Scientist: The target is snaclec coagulation factor IX-binding protein subunit A.

Target sequence: DCPSGWSSYEGHCYKPFKLYKTWDDAERFCTEQAKGGHLVSIESAGEADFVAQLVTENIQNTKSYVWIGLRVQGKEKQCSSEWSDGSSVSYENWIEAESKTCLGLEKETGFRKWVNIYCGQQNPFVCEA

Starting binder: NPLIDERARLEIRVRRTIRKIRAGEASEEEIDELFEDLNALMYKIRQSPDLSEAEKREQIAFIKSYFPQLNEALMQ

Predicted structure:
């Protein structure tokens, strides 16, 4: 049985939250909402359809993405620390370069396609327990 | 700097929107647009060549502080 306000699908419980949190804060929120709670994992086309419908019914008119429980750990080789003239890079002015390793659902695809998103963006999300 | 001015104007929108949410008068569209604008401004600030790192951190911290306030209003 699922907690009040949660929807059941194939032995698991799901609840969308129209609150705007970073990926990490949303994941923590999900762990606090239910025993064994996490951001949703989507492991089949049937589950994808169920989650997409749940989002569509509960998170209307958003242009935001909707977080899911996947992040890709991007381990890029370290970039060269030298300018083309051979001088060392000692002054750095990076915009946060590792930016799009968290995944979400996009409204334009009916919340079915996964999109890489900056993990610090604040989006609604779906918890699964 | 125009991004700092934009942040100040958004803060006014945040306060107004919280009052409307609590009064049951905020539309879903205006709530969604506010969150989109807040996310977009954080991105613009991170990309700005005209703000120092200290200014970027300060302005981003202000914007981040608006989300818990808005979320709290939405949860009531």

All structures and substitution effects here are computed predictions, not measurements.

Explain what F35→A does to binding.

Colleague: It is predicted to enhance binding. On binder helix 2, alanine rests against target Y20 as phenylalanine does, and binder L74 now reaches target L19 and Y20. Removing the bulky ring may let the surfaces settle closer. This candidate becomes the parent sequence, the basis for subsequent substitutions and comparisons.

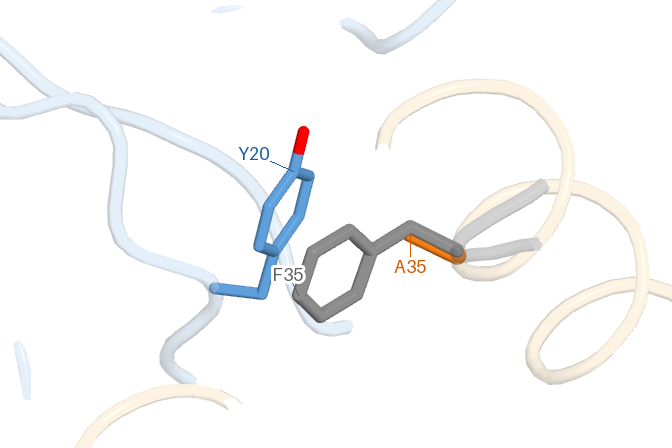
F35→A beside target Y20, with the old side chain gray, the new one orange and target residues blue. Only one of the repeated predictions is pictured each time, with dashes for its possible hydrogen bonds; the text follows the consensus of the predictions, so the two can differ.

Scientist: Could you say whether E28→D is favourable for binding?

Colleague: It is predicted to be neutral, so the parent sequence stays. The helix 2 glutamate forms a salt bridge with target K18, whereas the shorter aspartate only grazes K18 and Q60. That bridge appears dispensable.

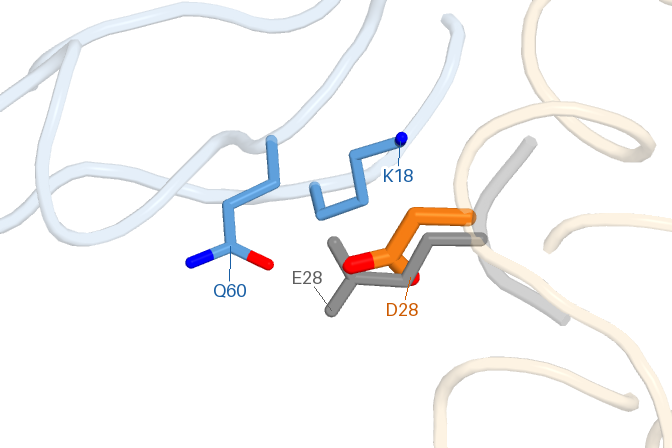
E28→D with target K18 and Q60.

Scientist: After E28→D/A35→L, does the binder bind more or less avidly?

Colleague: Far less avidly, by prediction, and the candidate is dropped. D28 keeps the bridge to target K18 and L35 still meets target Y20, but binder L74 loses target L19. Since E28→D alone changes little, the added bulk at 35 is the likelier cause.

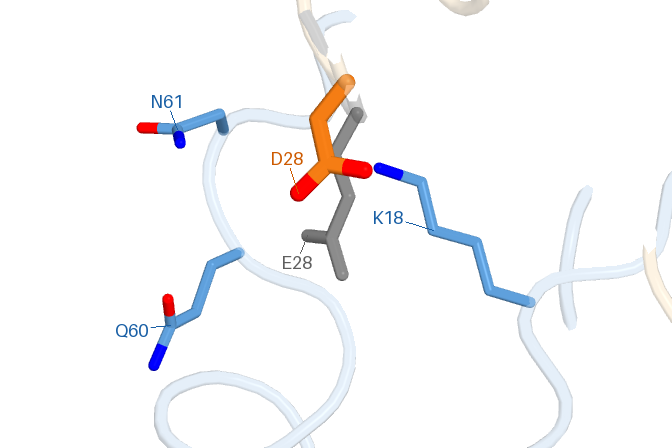
E28→D with target K18, Q60 and N61.

Scientist: Is N71→I/L74→W expected to be affinity-enhancing or affinity-reducing?

Colleague: It is expected to be sharply reducing. In the parent sequence, which stays, both helix 3 residues lie against target L19 and Y20, and N71 hydrogen-bonds to the Y20 backbone. The candidate cannot be placed reliably on the target. Isoleucine's side chain cannot make that bond, and tryptophan may be too large, but their effects are not separated.

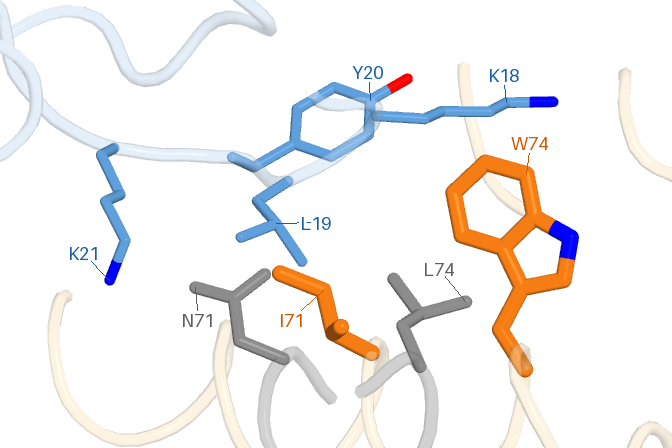
N71→I/L74→W with target K18, L19, Y20 and K21.

Scientist: Should N39→H go into affinity maturation?

Colleague: No; it is predicted to undermine binding. On helix 2, histidine retains asparagine's contact with target Q121 and hydrogen bond to the Q122 backbone, and adds packing against Q122. Binder E28 also gains a bond to the target Q60 backbone. These contacts do not explain the decline.

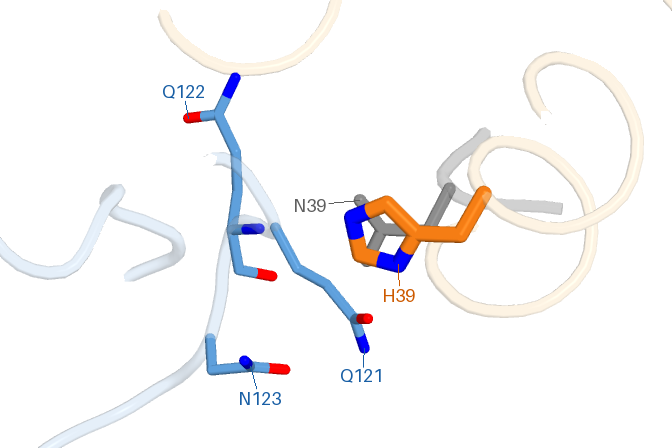
N39→H with target Q121, Q122 and N123.

Scientist: What does F67→M/L70→N do to binding?

Colleague: It severely impairs predicted binding and is not kept. On helix 3, F67 nestles against target Y20 and Q122, while L70 just brushes Y20. No dependable bound arrangement emerges for the candidate. Losing the aromatic ring could loosen the interface, or the polar asparagine could unsettle the helix.

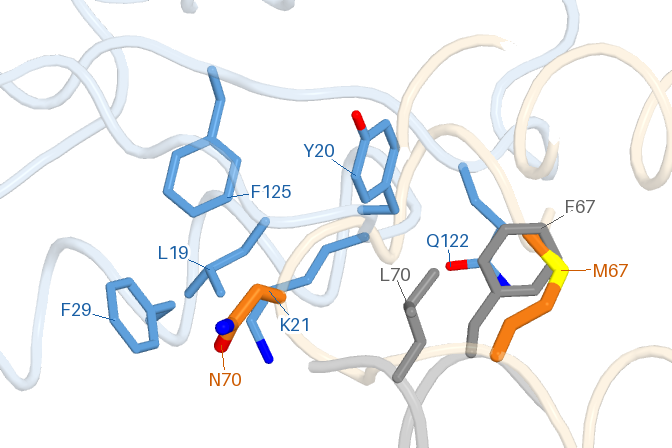
F67→M/L70→N laid onto the parent sequence's pose, near target L19, Y20 and Q122.

Scientist: Is I31→V/D32→R a favourable change?

Colleague: No, it is predicted to be unfavourable, so the parent sequence stands. On helix 2, valine loses isoleucine's contact with target Y20. D32 hydrogen-bonds to target Y20, T62 and the K63 backbone; arginine instead bonds to the target K18 backbone, bringing two positive side chains together. Binder L74 also loses target L19. Either substitution could be responsible.

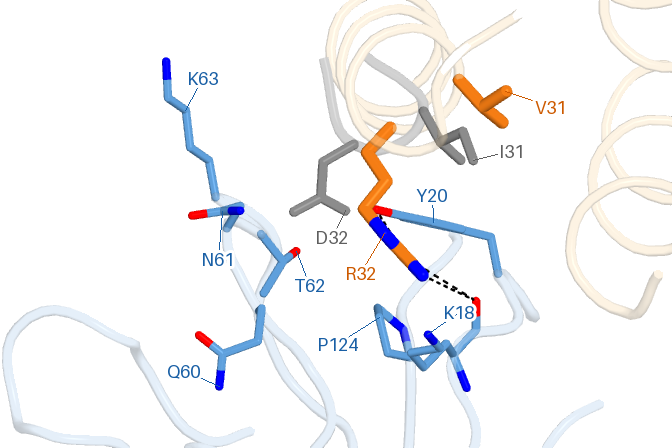
I31→V/D32→R with target K18, Y20, T62 and K63.

Scientist: With E29→Q, is binding more or less avid?

Colleague: Apparently neither; predicted binding is about the same, and E29 stays. This helix 2 glutamate pairs with target K63, while the uncharged glutamine only skims target N61. Here too, a salt bridge seems to add little.

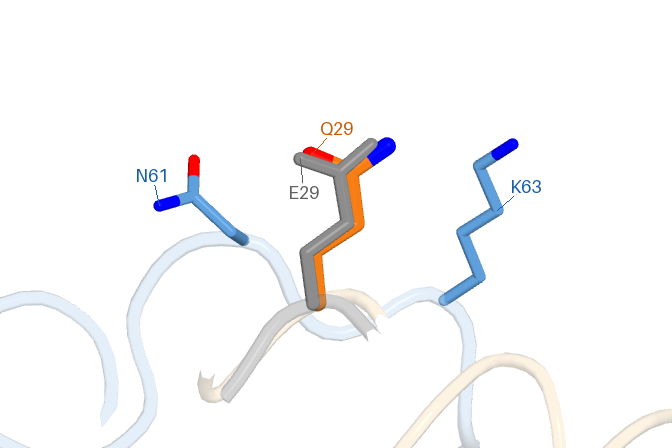
E29→Q with target N61 and K63.

Scientist: Is E36→H/A40→G expected to raise or lower affinity?

Colleague: It is expected to raise it, and this candidate becomes the parent sequence. Both positions are on helix 2. E36 hardly reaches target K63, whereas histidine packs against it; neither residue at 40 has a lasting target contact. The new packing may help, though glycine's share is unknown.

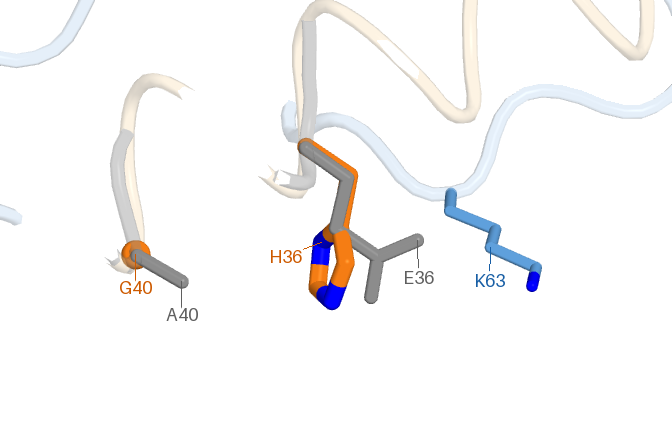
E36→H/A40→G with target K63.

Scientist: Should H36→D/R46→V be carried forward?

Colleague: No; the pair weakens modelled binding. Aspartate gives up most of histidine's contact with target K63, despite its complementary charge. Further along helix 2, R46 lies against target E98 and Y118 and forms a salt bridge with E98, while the short, uncharged valine meets target W94 instead. Either loss could matter.

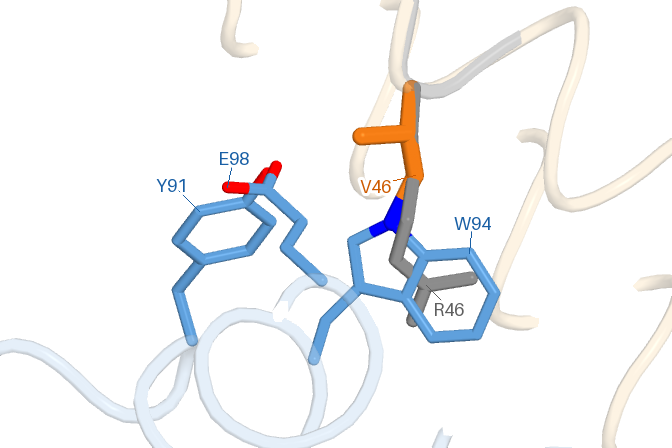
R46→V with target Y91, W94 and E98, the old binder laid onto the new pose.

Scientist: Explain how K20→R/Y43→H affects binding.

Colleague: It leaves predicted binding essentially unchanged, and neither substitution is kept. Binder position 20, on helix 1, makes no consistent target contact either way. On helix 2, H43 hydrogen-bonds to target E98 where tyrosine has no stable partner, without evident benefit.

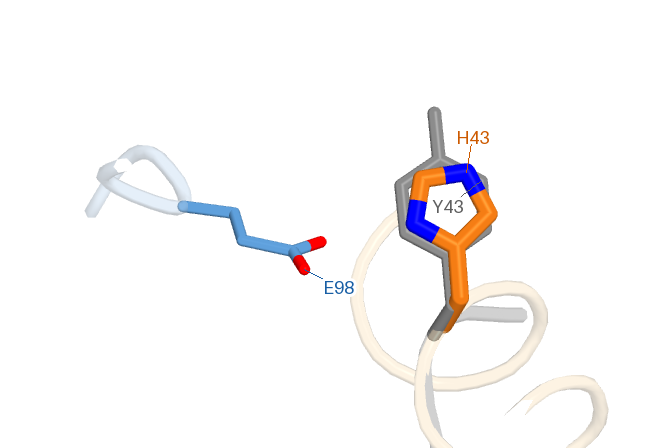
Y43→H with target E98.

Scientist: Would you call E28→L/L74→V favourable for binding?

Colleague: No, the prediction is strongly unfavourable, and the parent sequence stays. E28 now only grazes target K18 and Q60, and leucine settles against Q60. Valine at 74 gives up leucine's packing with target L19 and Y20, and binder I31 loses Y20 too. Valine may be too short for this patch, although its effect is not isolated.

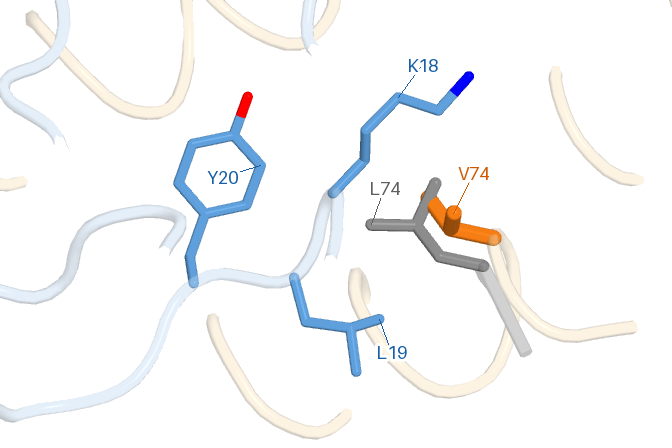
L74→V with target K18, L19 and Y20.

Scientist: After A35→F/Q47→M, does the binder hold more or less tightly?

Colleague: Much less tightly, as modelled, so both are discarded. F35 still touches target Y20, but binder F67 loses Y20 and binder N71 loses target L19. On helix 2, position 47 goes from brushing target E96 to packing against E98. Methionine may contribute, but crowding at 35 would fit the earlier phenylalanine and leucine results.

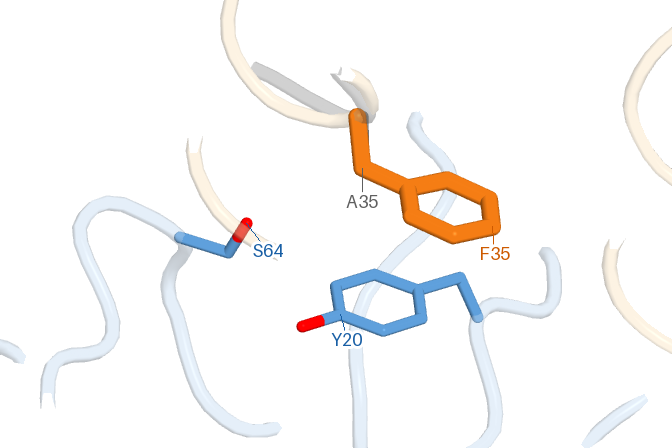
A35→F with target Y20 and S64.

Scientist: Is K64→S/L74→I expected to enhance or reduce affinity?

Colleague: It is expected to enhance it, making this the parent sequence. On helix 3, position 64 stays at the fringe of target Q122, and isoleucine covers target L19 and Y20 as leucine does. Binder E28 gains packing with target K18, while binder I31 loses target Y20. The contacts do not reveal which substitution helps.

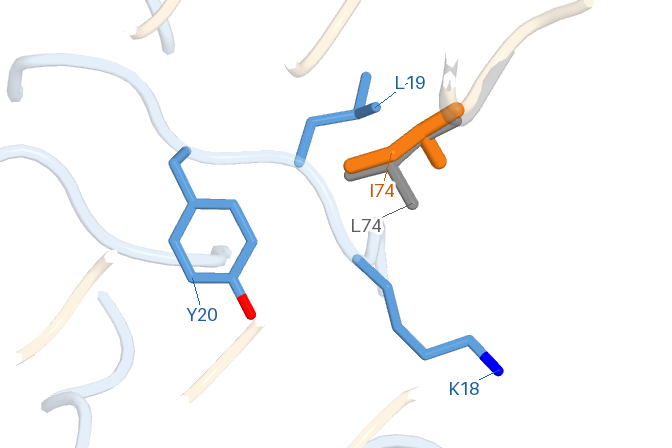
L74→I with target K18, L19 and Y20.

Scientist: Does E33→K/N71→H belong in affinity maturation?

Colleague: No; it is predicted to undermine binding badly. Reversing the charge at 33, on helix 2, removes a salt bridge to target K63. H71 preserves asparagine's contacts, including the backbone bond, but binder I74 loses target L19 and Y20, perhaps displaced by the larger ring. New contacts elsewhere, including binder M42 with target Y118, apparently do not compensate.

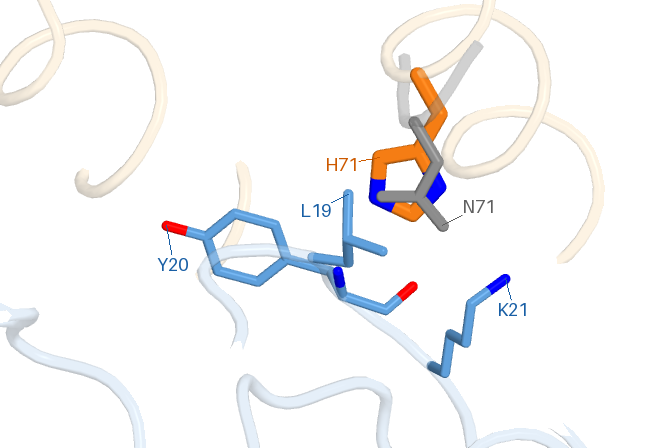
N71→H with target L19, Y20 and K21.

Scientist: Explain the effect of D32→K/M75→S.

Colleague: It greatly impairs computed binding and is set aside. D32 hydrogen-bonds to target Y20, T62, S64 and the K63 backbone; the longer, positive lysine bonds instead to the backbone of target I59 and Q60. On helix 3, serine scarcely reaches target L19, which methionine covers. Both the polar network and the hydrophobic contact may matter.

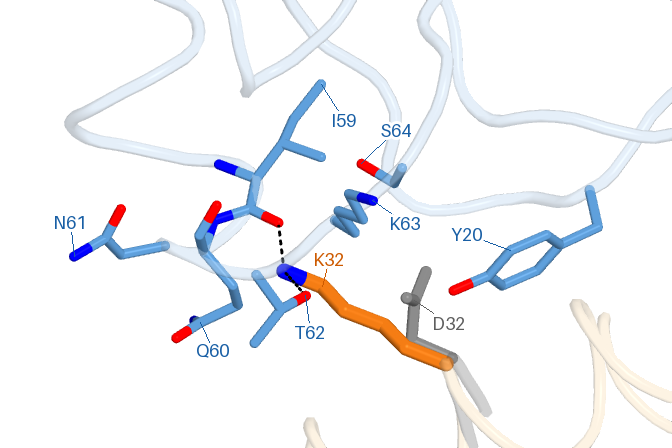
D32→K with target Y20, I59, Q60, T62, K63 and S64.

Scientist: Could you say whether N39→T/R46→K is favourable?

Colleague: It is predicted to be unfavourable, so the parent sequence remains. Threonine keeps contact with target Q121 but lacks asparagine's bond to the Q122 backbone. Lysine, like arginine, lies against target Y118, and binder Y43 gains contacts with Y118 and Q121. The missing backbone bond is a plausible cause, though lysine may contribute.

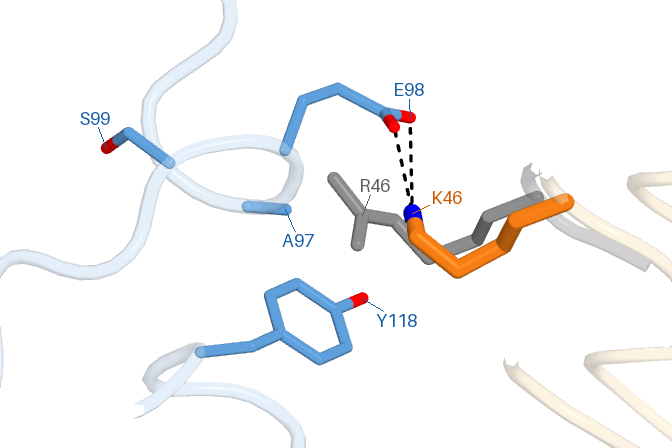
R46→K with target A97, E98, S99 and Y118.

Scientist: After R46→N/N71→L, is binding more or less avid?

Colleague: Far less avid, by prediction, and the candidate is dropped. N46 still meets target Y118, but L71 loses asparagine's packing and its bond to the target Y20 backbone. Binder I74 and M75 also come away from that patch, suggesting that N71 helps seat helix 3, though the change at 46 may also cost something.

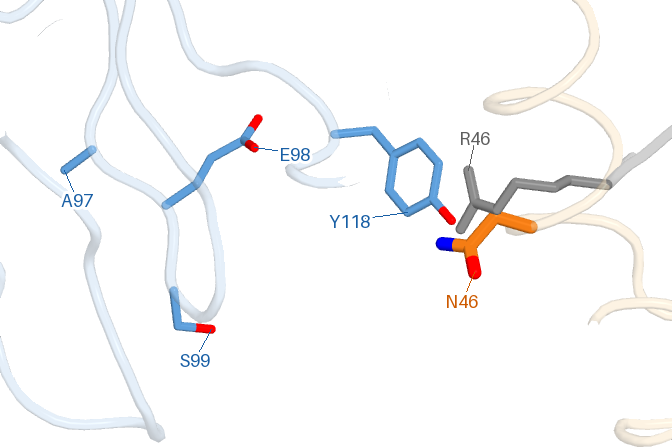
R46→N with target A97, E98, S99 and Y118.

Scientist: Which design is best overall?

Colleague: The one carrying F35→A/E36→H/A40→G/K64→S/L74→I. It is predicted to bind far better than the starting binder, with a confidently modelled interface.

Its sequence is: NPLIDERARLEIRVRRTIRKIRAGEASEEEIDELAHDLNGLMYKIRQSPDLSEAEKREQIAFISSYFPQLNEAIMQ

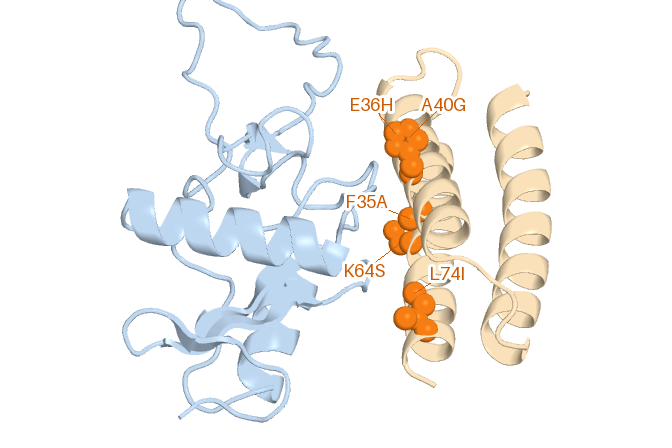
The final complex, with the target pale blue, the binder pale orange and side chains that differ from the start as orange spheres.

Scientist: What does this target want from a binder?

Colleague: The predictions favour a close fit around target loop residues L19 and Y20. The clearest preference is a small alanine at binder position 35. Paired substitutions suggest, less directly, an aromatic F67, an N71 that bonds to the target backbone, isoleucine or leucine at 74, and a hydrophobic M75.

Along helix 2, they favour a short, acidic D32 bonding to target Y20 and the T62 to S64 loop, H36 against target K63, N39 reaching the target Q122 backbone, and a long R46 beside target Y118. Binder G40 and S64 accompany improvements but have no established role.

They argue against bulk at 35, positive charge at 32, replacing either asparagine at 39 or 71, and valine or tryptophan at 74. The salt bridges from binder E28 and E29 each appear dispensable, and extra contacts alone do not ensure better predicted binding.